# Fitting a helical minibinder to a bacterial PH domain

How does one small protein cover both greasy rings and positive charges? That is the problem posed by this site on a PH domain-containing protein from Micromonosporaceae. Its loops display tryptophan and phenylalanine, while the strands beside them carry arginines, which are costly to take out of water without a polar partner.

Target sequence: MVDGGFSTRGGVAYVDPGLRSWGQGSQPYRSATWPFARLRVGASGITVSSLFGDFRVTRTNLVSISRIGRIPVLADGVKFVRNDHDEAVIFWAFRAGTVVDELRRRAWTVEGSP

Starting binder, 68 residues long: MSFEEIMEKKFLKMAKVKVRFIRKNPDSLSEKGKEEGKLYMADLRYLLRMLKEDGEYAFANGVKEVLQ

A model of the two together, with the target as the first chain:
């Protein structure tokens, strides 16, 4: 039995849904570092919360979940793209691999290698 | 001490310095610096509220002290 939910604090960036890599020249529309954002994964979906509002992902509005950046502590994140919003969100985590693992345990498909 | 507790303490130390700087030098900041300071203060107030709602009272108290 998978536990009821997962919650962790991190950072957030609102970005173009088509962004494929994070590097020099990447500019989010708006962003905040750890600890100013929170990721919650629950029965009804995924929420990334920050001063910029709640970015809510459901099984029906999700386009994709992918890992991005892969620079531990500094730029390791999980990108969420929705079909009902013009922007995507990257949630920055000290251990984005743990976030991916928790998502997969709850039957969310995360693109790329395991 | 857990990694999270270590990072929270480091954050609180940095935040205290930054808030002190923002408050002591408002007229010496560029327009962009003034806006960044206002956003940082707003982020801290949001963080305090979020931490209290989540029951993270030790971290919340630290943020409250930074804001005093």
């Amino acid at each position: 039995m998978v536990d009821g939910g997962f919650s962790t604090r991190g950072g957030v960036a609102y970005v173009d849904p088509g962004l494929r890599s994070w590097g020099q020249g990447s500019q989010p529309y708006r962003s905040a570092t750890w600890p100013f954002a929170r990721l919650r994964v629950g029965a009804s979906g995924i929420t990334v919360s920050s001063l910029f509002g709640d970015f809510r992902v459901t099984r029906t509005n999700l386009v994709s979940i992918s890992r991005i950046g892969r620079i531990p502590v500094l730029a390791d994140g999980v990108k969420f793209v929705r079909n009902d919003h013009d922007e995507a969100v990257i949630f920055w985590a000290f251990r984005a691999g743990t976030v991916v693992d928790e998502l997969r345990r709850r039957a969310w498909t995360v693109e790329g290698s395991p | 001490m857990s990694f999270e507790e270590i990072m929270e303490k480091k954050f609180l130390k940095m935040a205290k310095v930054k808030v002190r700087f923002i408050r002591k030098n408002p007229d010496s900041l560029s327009e962009k610096g003034k806006e960044e300071g206002k956003l940082y203060m707003a982020d801290l107030r949001y963080l305090l509220r979020m931490l209290k709602e989540d029951g993270e009272y030790a971290f919340a108290n630290g943020v409250k002290e930074v804001l005093q």

Every structure and outcome here comes from prediction, and none has been measured. Each candidate is made from the best design so far, called the parent, and compared with it.

## Helix 2 and the target's loops

Q: What is the predicted effect of Y40->L on binding?

A: Decline. The binder's Y40, in helix 2, rests against the target's F36, whereas leucine finds no lasting contact. The shorter side chain probably cannot reach as far as the ring does.

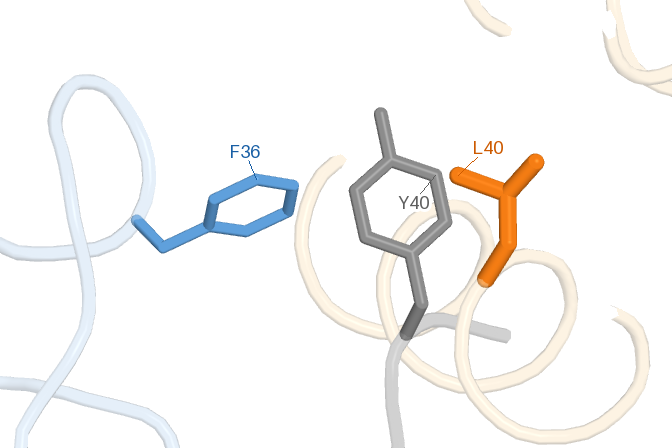
Y40->L beside target F36, with the old side chain in gray, the new one in orange and the target in blue. Each close-up shows one of several predicted models, with close polar atoms joined by dashes; some don't hold up in repeat predictions, and the text doesn't count them.

Q: What's the verdict on L44->K + L47->Q?

A: Very unfavourable, with much weaker predicted binding. In the parent, both helix 2 leucines touch the target's F36, and L47 also meets its P35 and R9. The candidate cannot be placed reliably on the target. Polar side chains presumably suit this greasy patch poorly, though the blame cannot be divided between them.

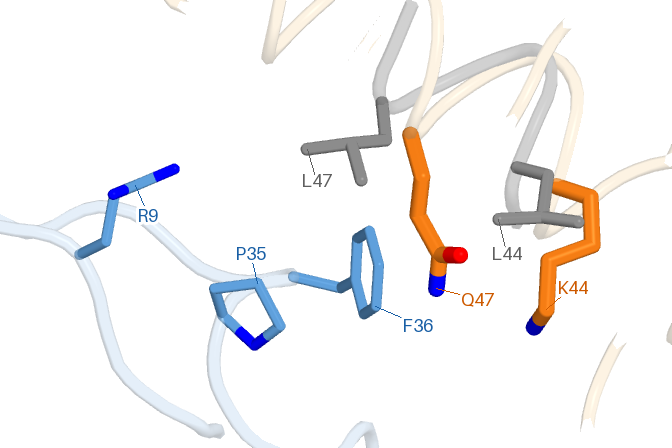
L44->K + L47->Q with target R9, P35 and F36.

Q: Does L39->R improve binding, or is it a liability?

A: Neither; it's predicted to be about neutral, so the parent stays. The binder's L39 only grazes the target's L51. Arginine reaches from helix 2 to lie against target F52 and hydrogen-bond to the backbone of target S31. Those contacts may only just repay the cost of pinning down a flexible, charged side chain.

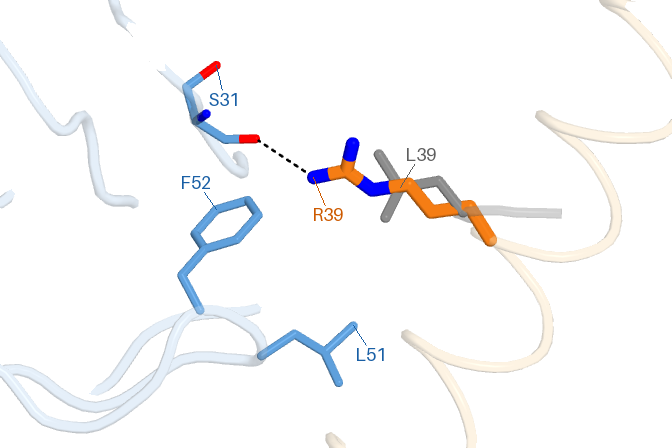
L39->R with target S31, L51 and F52.

## The arginine cluster

Q: How does D54->P + E56->R rate: helps, hurts or neutral?

A: It hurts badly in the prediction. The binder's D54, in helix 2, forms salt bridges with the target's R9, R38 and R40, and E56 in the following loop also pairs with that R9. The candidate has no trustworthy bound arrangement. Lost acids, a proline straining the helix and an arginine facing other arginines are all plausible causes.

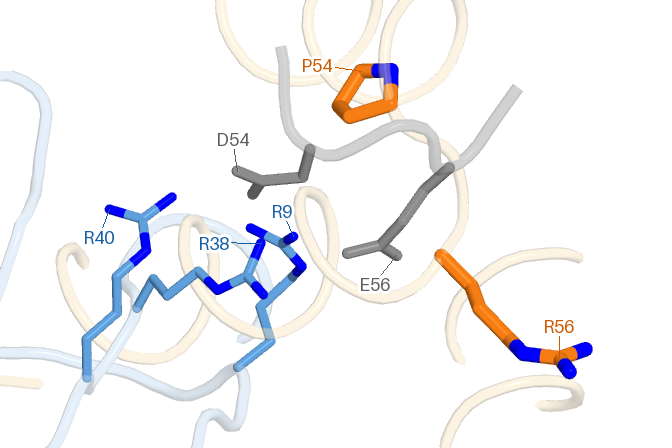
D54->P + E56->R laid onto the parent's pose, with target R9, R38 and R40.

## Rings at the interface

Q: What would you expect from F11->D?

A: Expect far weaker binding. The binder's F11, in helix 1, nestles against the target's W34, P35 and F36, and with aspartate there the model finds no convincing complex. A small, water-loving acid is probably a poor replacement for a broad nonpolar face.

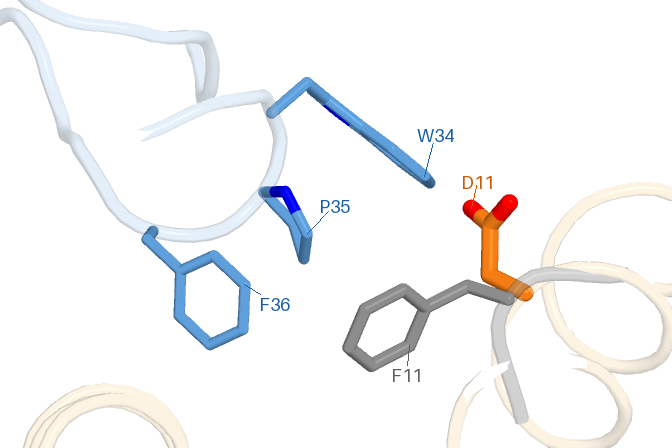
F11->D laid onto the parent's pose, with target W34, P35 and F36.

Q: Assume A42->G + Y46->E is introduced. Is binding predicted to drop?

A: Yes, steeply. The binder's Y46 lies against the target's S50 and L51 and hydrogen-bonds to that serine's backbone. Glutamate keeps only the leucine contact. Glycine gives up A42's faint touch on target L51, and the binder's Y40 and L44 lose hold of target F36. Removing the ring and loosening helix 2 with glycine could both contribute.

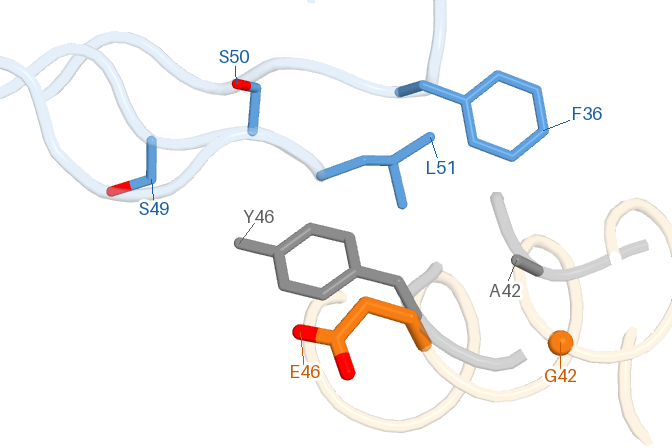
A42->G + Y46->E with target F36, S49, S50 and L51.

Q: Which word sums up the predicted effect of F3->V + L44->F?

A: Decline, and a large one. Binder position 3, in helix 1, still touches target F94, and position 44 still touches target F36, so the contacts don't explain it. One side chain shrinks and the other grows, and either might spoil the fit.

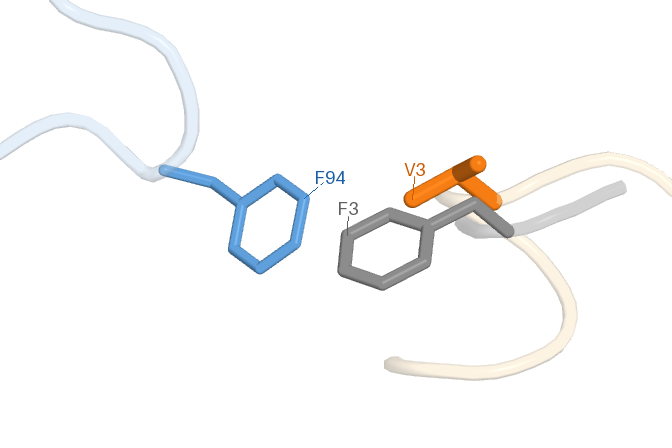
The F3->V mutation beside target F94.

## The end of helix 2 and the target's strands

Q: What's the verdict on M50->S + D54->E?

A: Favourable: predicted binding improves, and this candidate becomes the parent. The binder's M50 leans on target R38, whereas serine hydrogen-bonds to target R9. Glutamate at 54 keeps the salt bridges to target R38 and R40, though neither it nor the binder's E56 now pairs with R9. A small hydroxyl beside a longer acid may fit the arginines more comfortably, but the credit belongs to the pair.

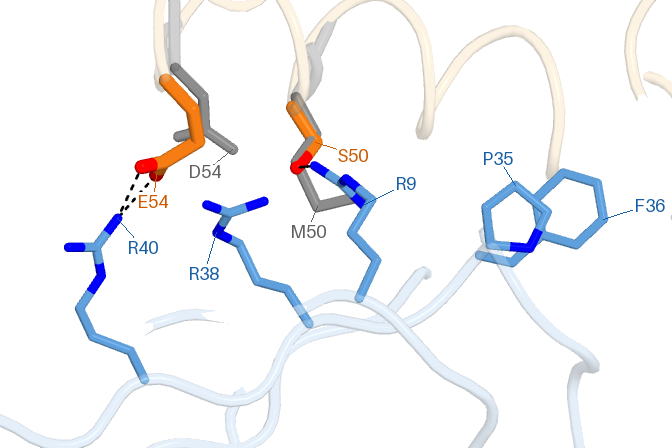
M50->S + D54->E with target R9, P35, F36, R38 and R40.

Q: Is L44->F + S50->E an improvement or a liability?

A: It's a predicted liability. Binder position 50 trades its hydrogen bond to target R9 for a salt bridge with target R40, while position 44 stays on target F36. The binder's E8 and E56 gain salt bridges to R9 and its F59 gains a contact there, but its L47 leaves R9 and its E54 loses the bridge to target R38. The new acid may compete with E54, or the bulkier ring may fit poorly.

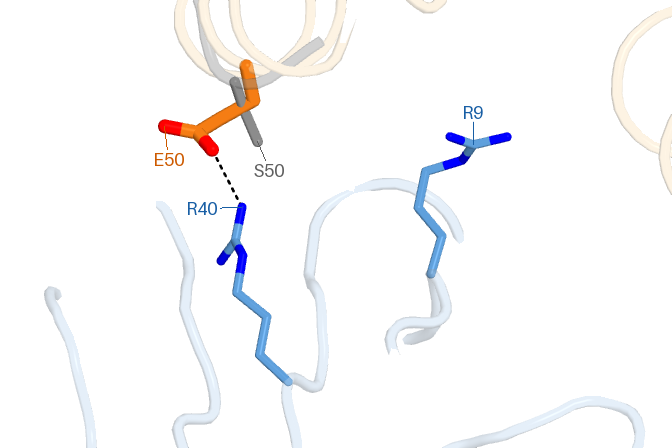
The binder's S50->E mutation with target R9 and R40.

## Helix 1 and the charged margins

Q: Does V17->K help, hurt or make no difference?

A: It hurts predicted binding. Neither valine nor lysine at this helix 1 position keeps in touch with the target, so the contacts offer no explanation. An effect on the binder's own fold is one possibility.

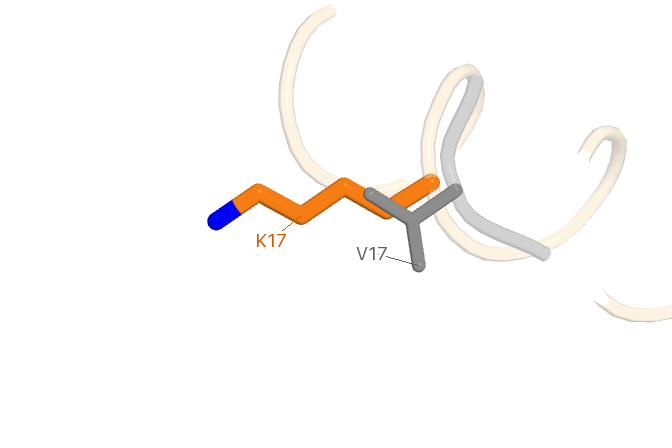
V17->K, with no target residue close enough to be drawn.

Q: What would you expect if E4->D + E54->Q were applied?

A: Expect weaker binding. Glutamine at binder position 54 still rests on target R38 but cannot form the salt bridges to R38 and R40. In helix 1, the shorter aspartate loses E4's glancing contact with target R95. The missing charge seems the likelier cause, although neither mutation is tried alone.

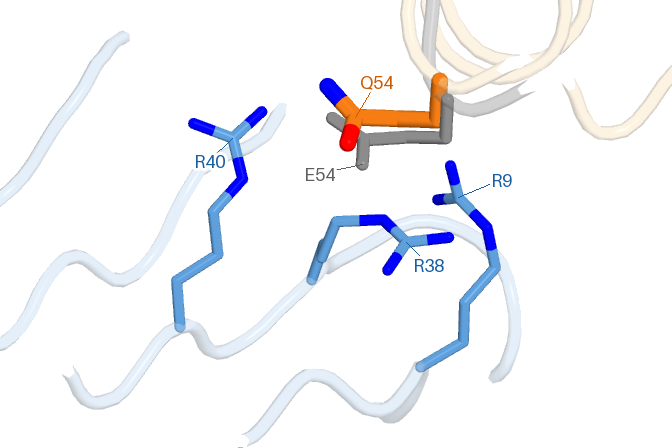
The E54->Q mutation with target R9, R38 and R40.

## Along the hydrophobic loops

Q: Suppose Y46->E is introduced by itself. Is binding predicted to fall?

A: Yes, sharply. Tyrosine's contacts with the target's S50 and L51 disappear, backbone hydrogen bond included, and glutamate finds no stable partner. A new salt bridge between binder E54 and target R9 does not compensate. With A42 intact this time, the result suggests that the binder relies on the tyrosine to hold this loop.

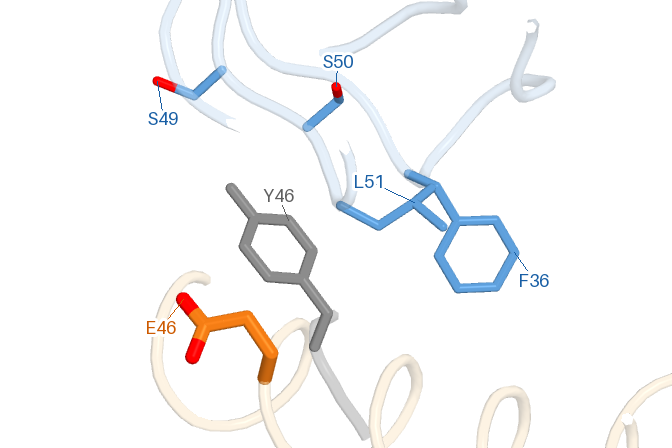
Y46->E with target F36, S49, S50 and L51.

Q: What does the prediction say about F11->Y?

A: Decline, by a wide margin. Tyrosine still meets the target's W34, P35 and F36, but the binder's Y40 and L44 come away from F36, and its L47 from target R9. Elsewhere, the binder's S50 gains a backbone hydrogen bond with R9, its E56 touches R9 and its E54 hydrogen-bonds to target S7. The added hydroxyl may be unwelcome in a snug nonpolar space, nudging helix 2 aside.

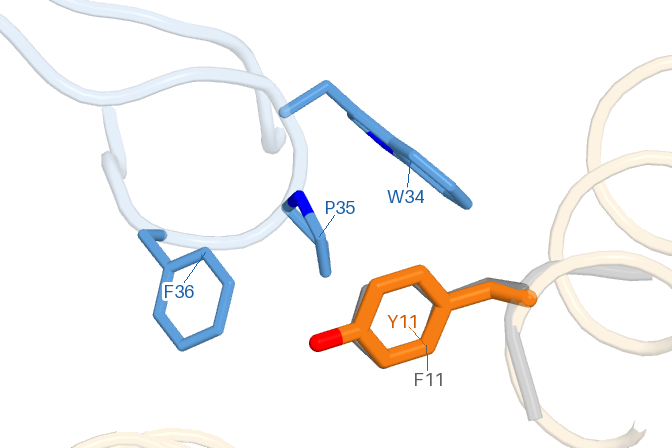
F11->Y with target W34, P35 and F36.

Q: What's the verdict on M7->H + A42->V?

A: Strongly unfavourable for modelled binding. Histidine keeps the contacts that the binder's M7 makes with target W34 and F94. Valine loses A42's contact with target L51, and binder L47 leaves target R9. Histidine is stiffer and more polar than methionine, and branched valine suits a helix less well than alanine, so either could be responsible.

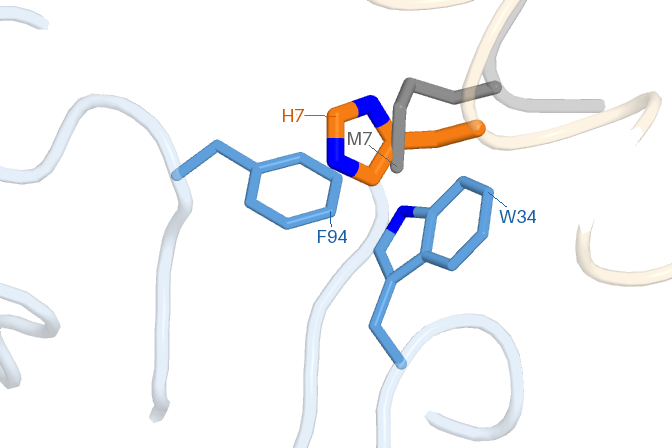
The M7->H mutation with target W34 and F94.

Q: Does D43->N improve binding, or is it a liability?

A: It improves predicted binding, and this candidate becomes the parent. The binder's D43, in helix 2, sits against target F36. Asparagine keeps that contact and also reaches target L51. The two side chains are nearly the same size, so the gain probably comes from removing a charge beside hydrophobic groups.

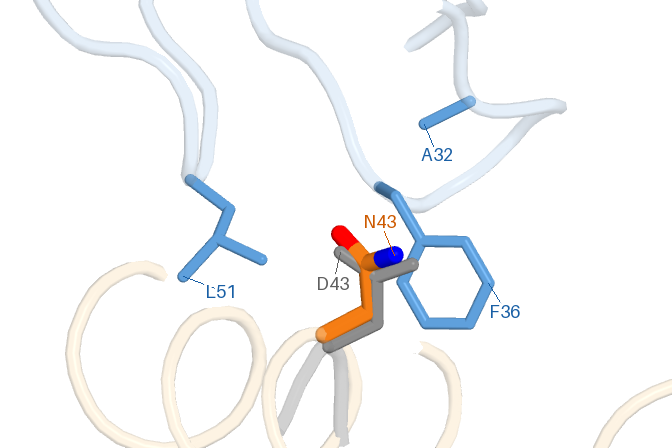
D43->N with target A32, F36 and L51.

Q: How would you rate Y40->F: helps, hurts or neutral?

A: About neutral in the prediction, so the parent keeps Y40. Both rings rest against target F36. Taken with the decline for leucine, this suggests that the ring matters here and the hydroxyl adds little.

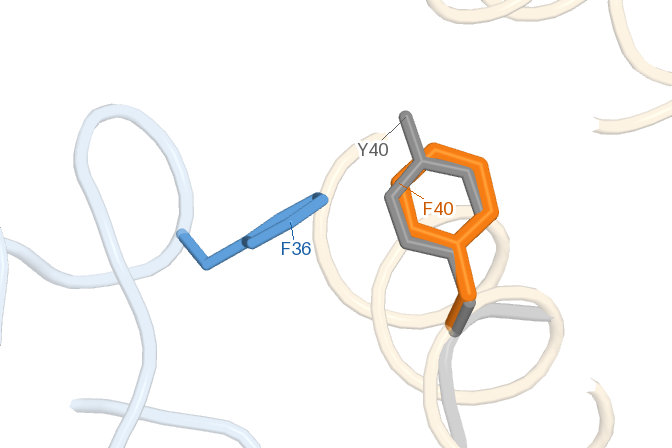
Y40->F beside target F36.

## The whole interface

The best design carries D43->N + M50->S + D54->E. It is predicted to bind far better than the starting binder, and its interface is modelled with confidence.

Final sequence: MSFEEIMEKKFLKMAKVKVRFIRKNPDSLSEKGKEEGKLYMANLRYLLRSLKEEGEYAFANGVKEVLQ

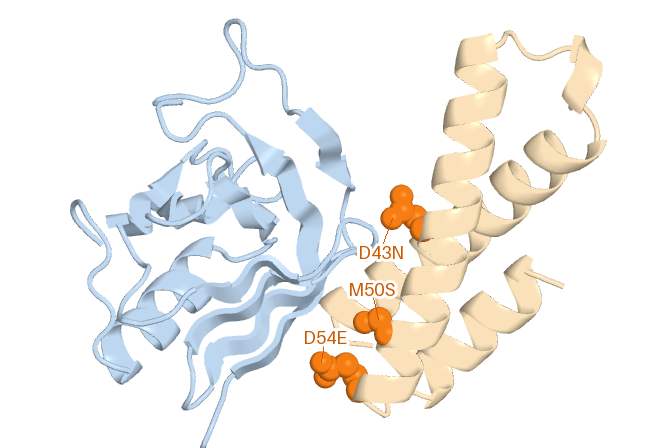
The final complex, with the target in pale blue, the binder in pale orange and the side chains that differ from the start as orange spheres.

What does this target want from a binder? The predictions favor a close-fitting nonpolar surface over its W34, P35 and F36. Binder position 11 does best with phenylalanine, since both aspartate and the very similar tyrosine fare much worse. Position 40 accepts either tyrosine or phenylalanine, but does less well with leucine. The binder's L44 and L47 help cover that loop, while its F3 and M7 meet target F94. These four look worth keeping, though they are changed only in paired mutations.

At the target's S50 and L51, the predictions favor tyrosine at binder position 46, which supplies both a ring and a hydrogen bond. Nearby, position 43 does better with a neutral amide than with an acid.

At the arginines, the favored pairing is serine at binder position 50, hydrogen-bonded to target R9, with glutamate at 54, bridging target R38 and R40. Both candidates that remove the acid at 54 fare worse, although each has a second mutation. Extra salt bridges are no guarantee of better predicted binding. The pattern to aim for is an acid placed where it can pair with the arginines, with charge kept off the positions that cover the hydrophobic loops.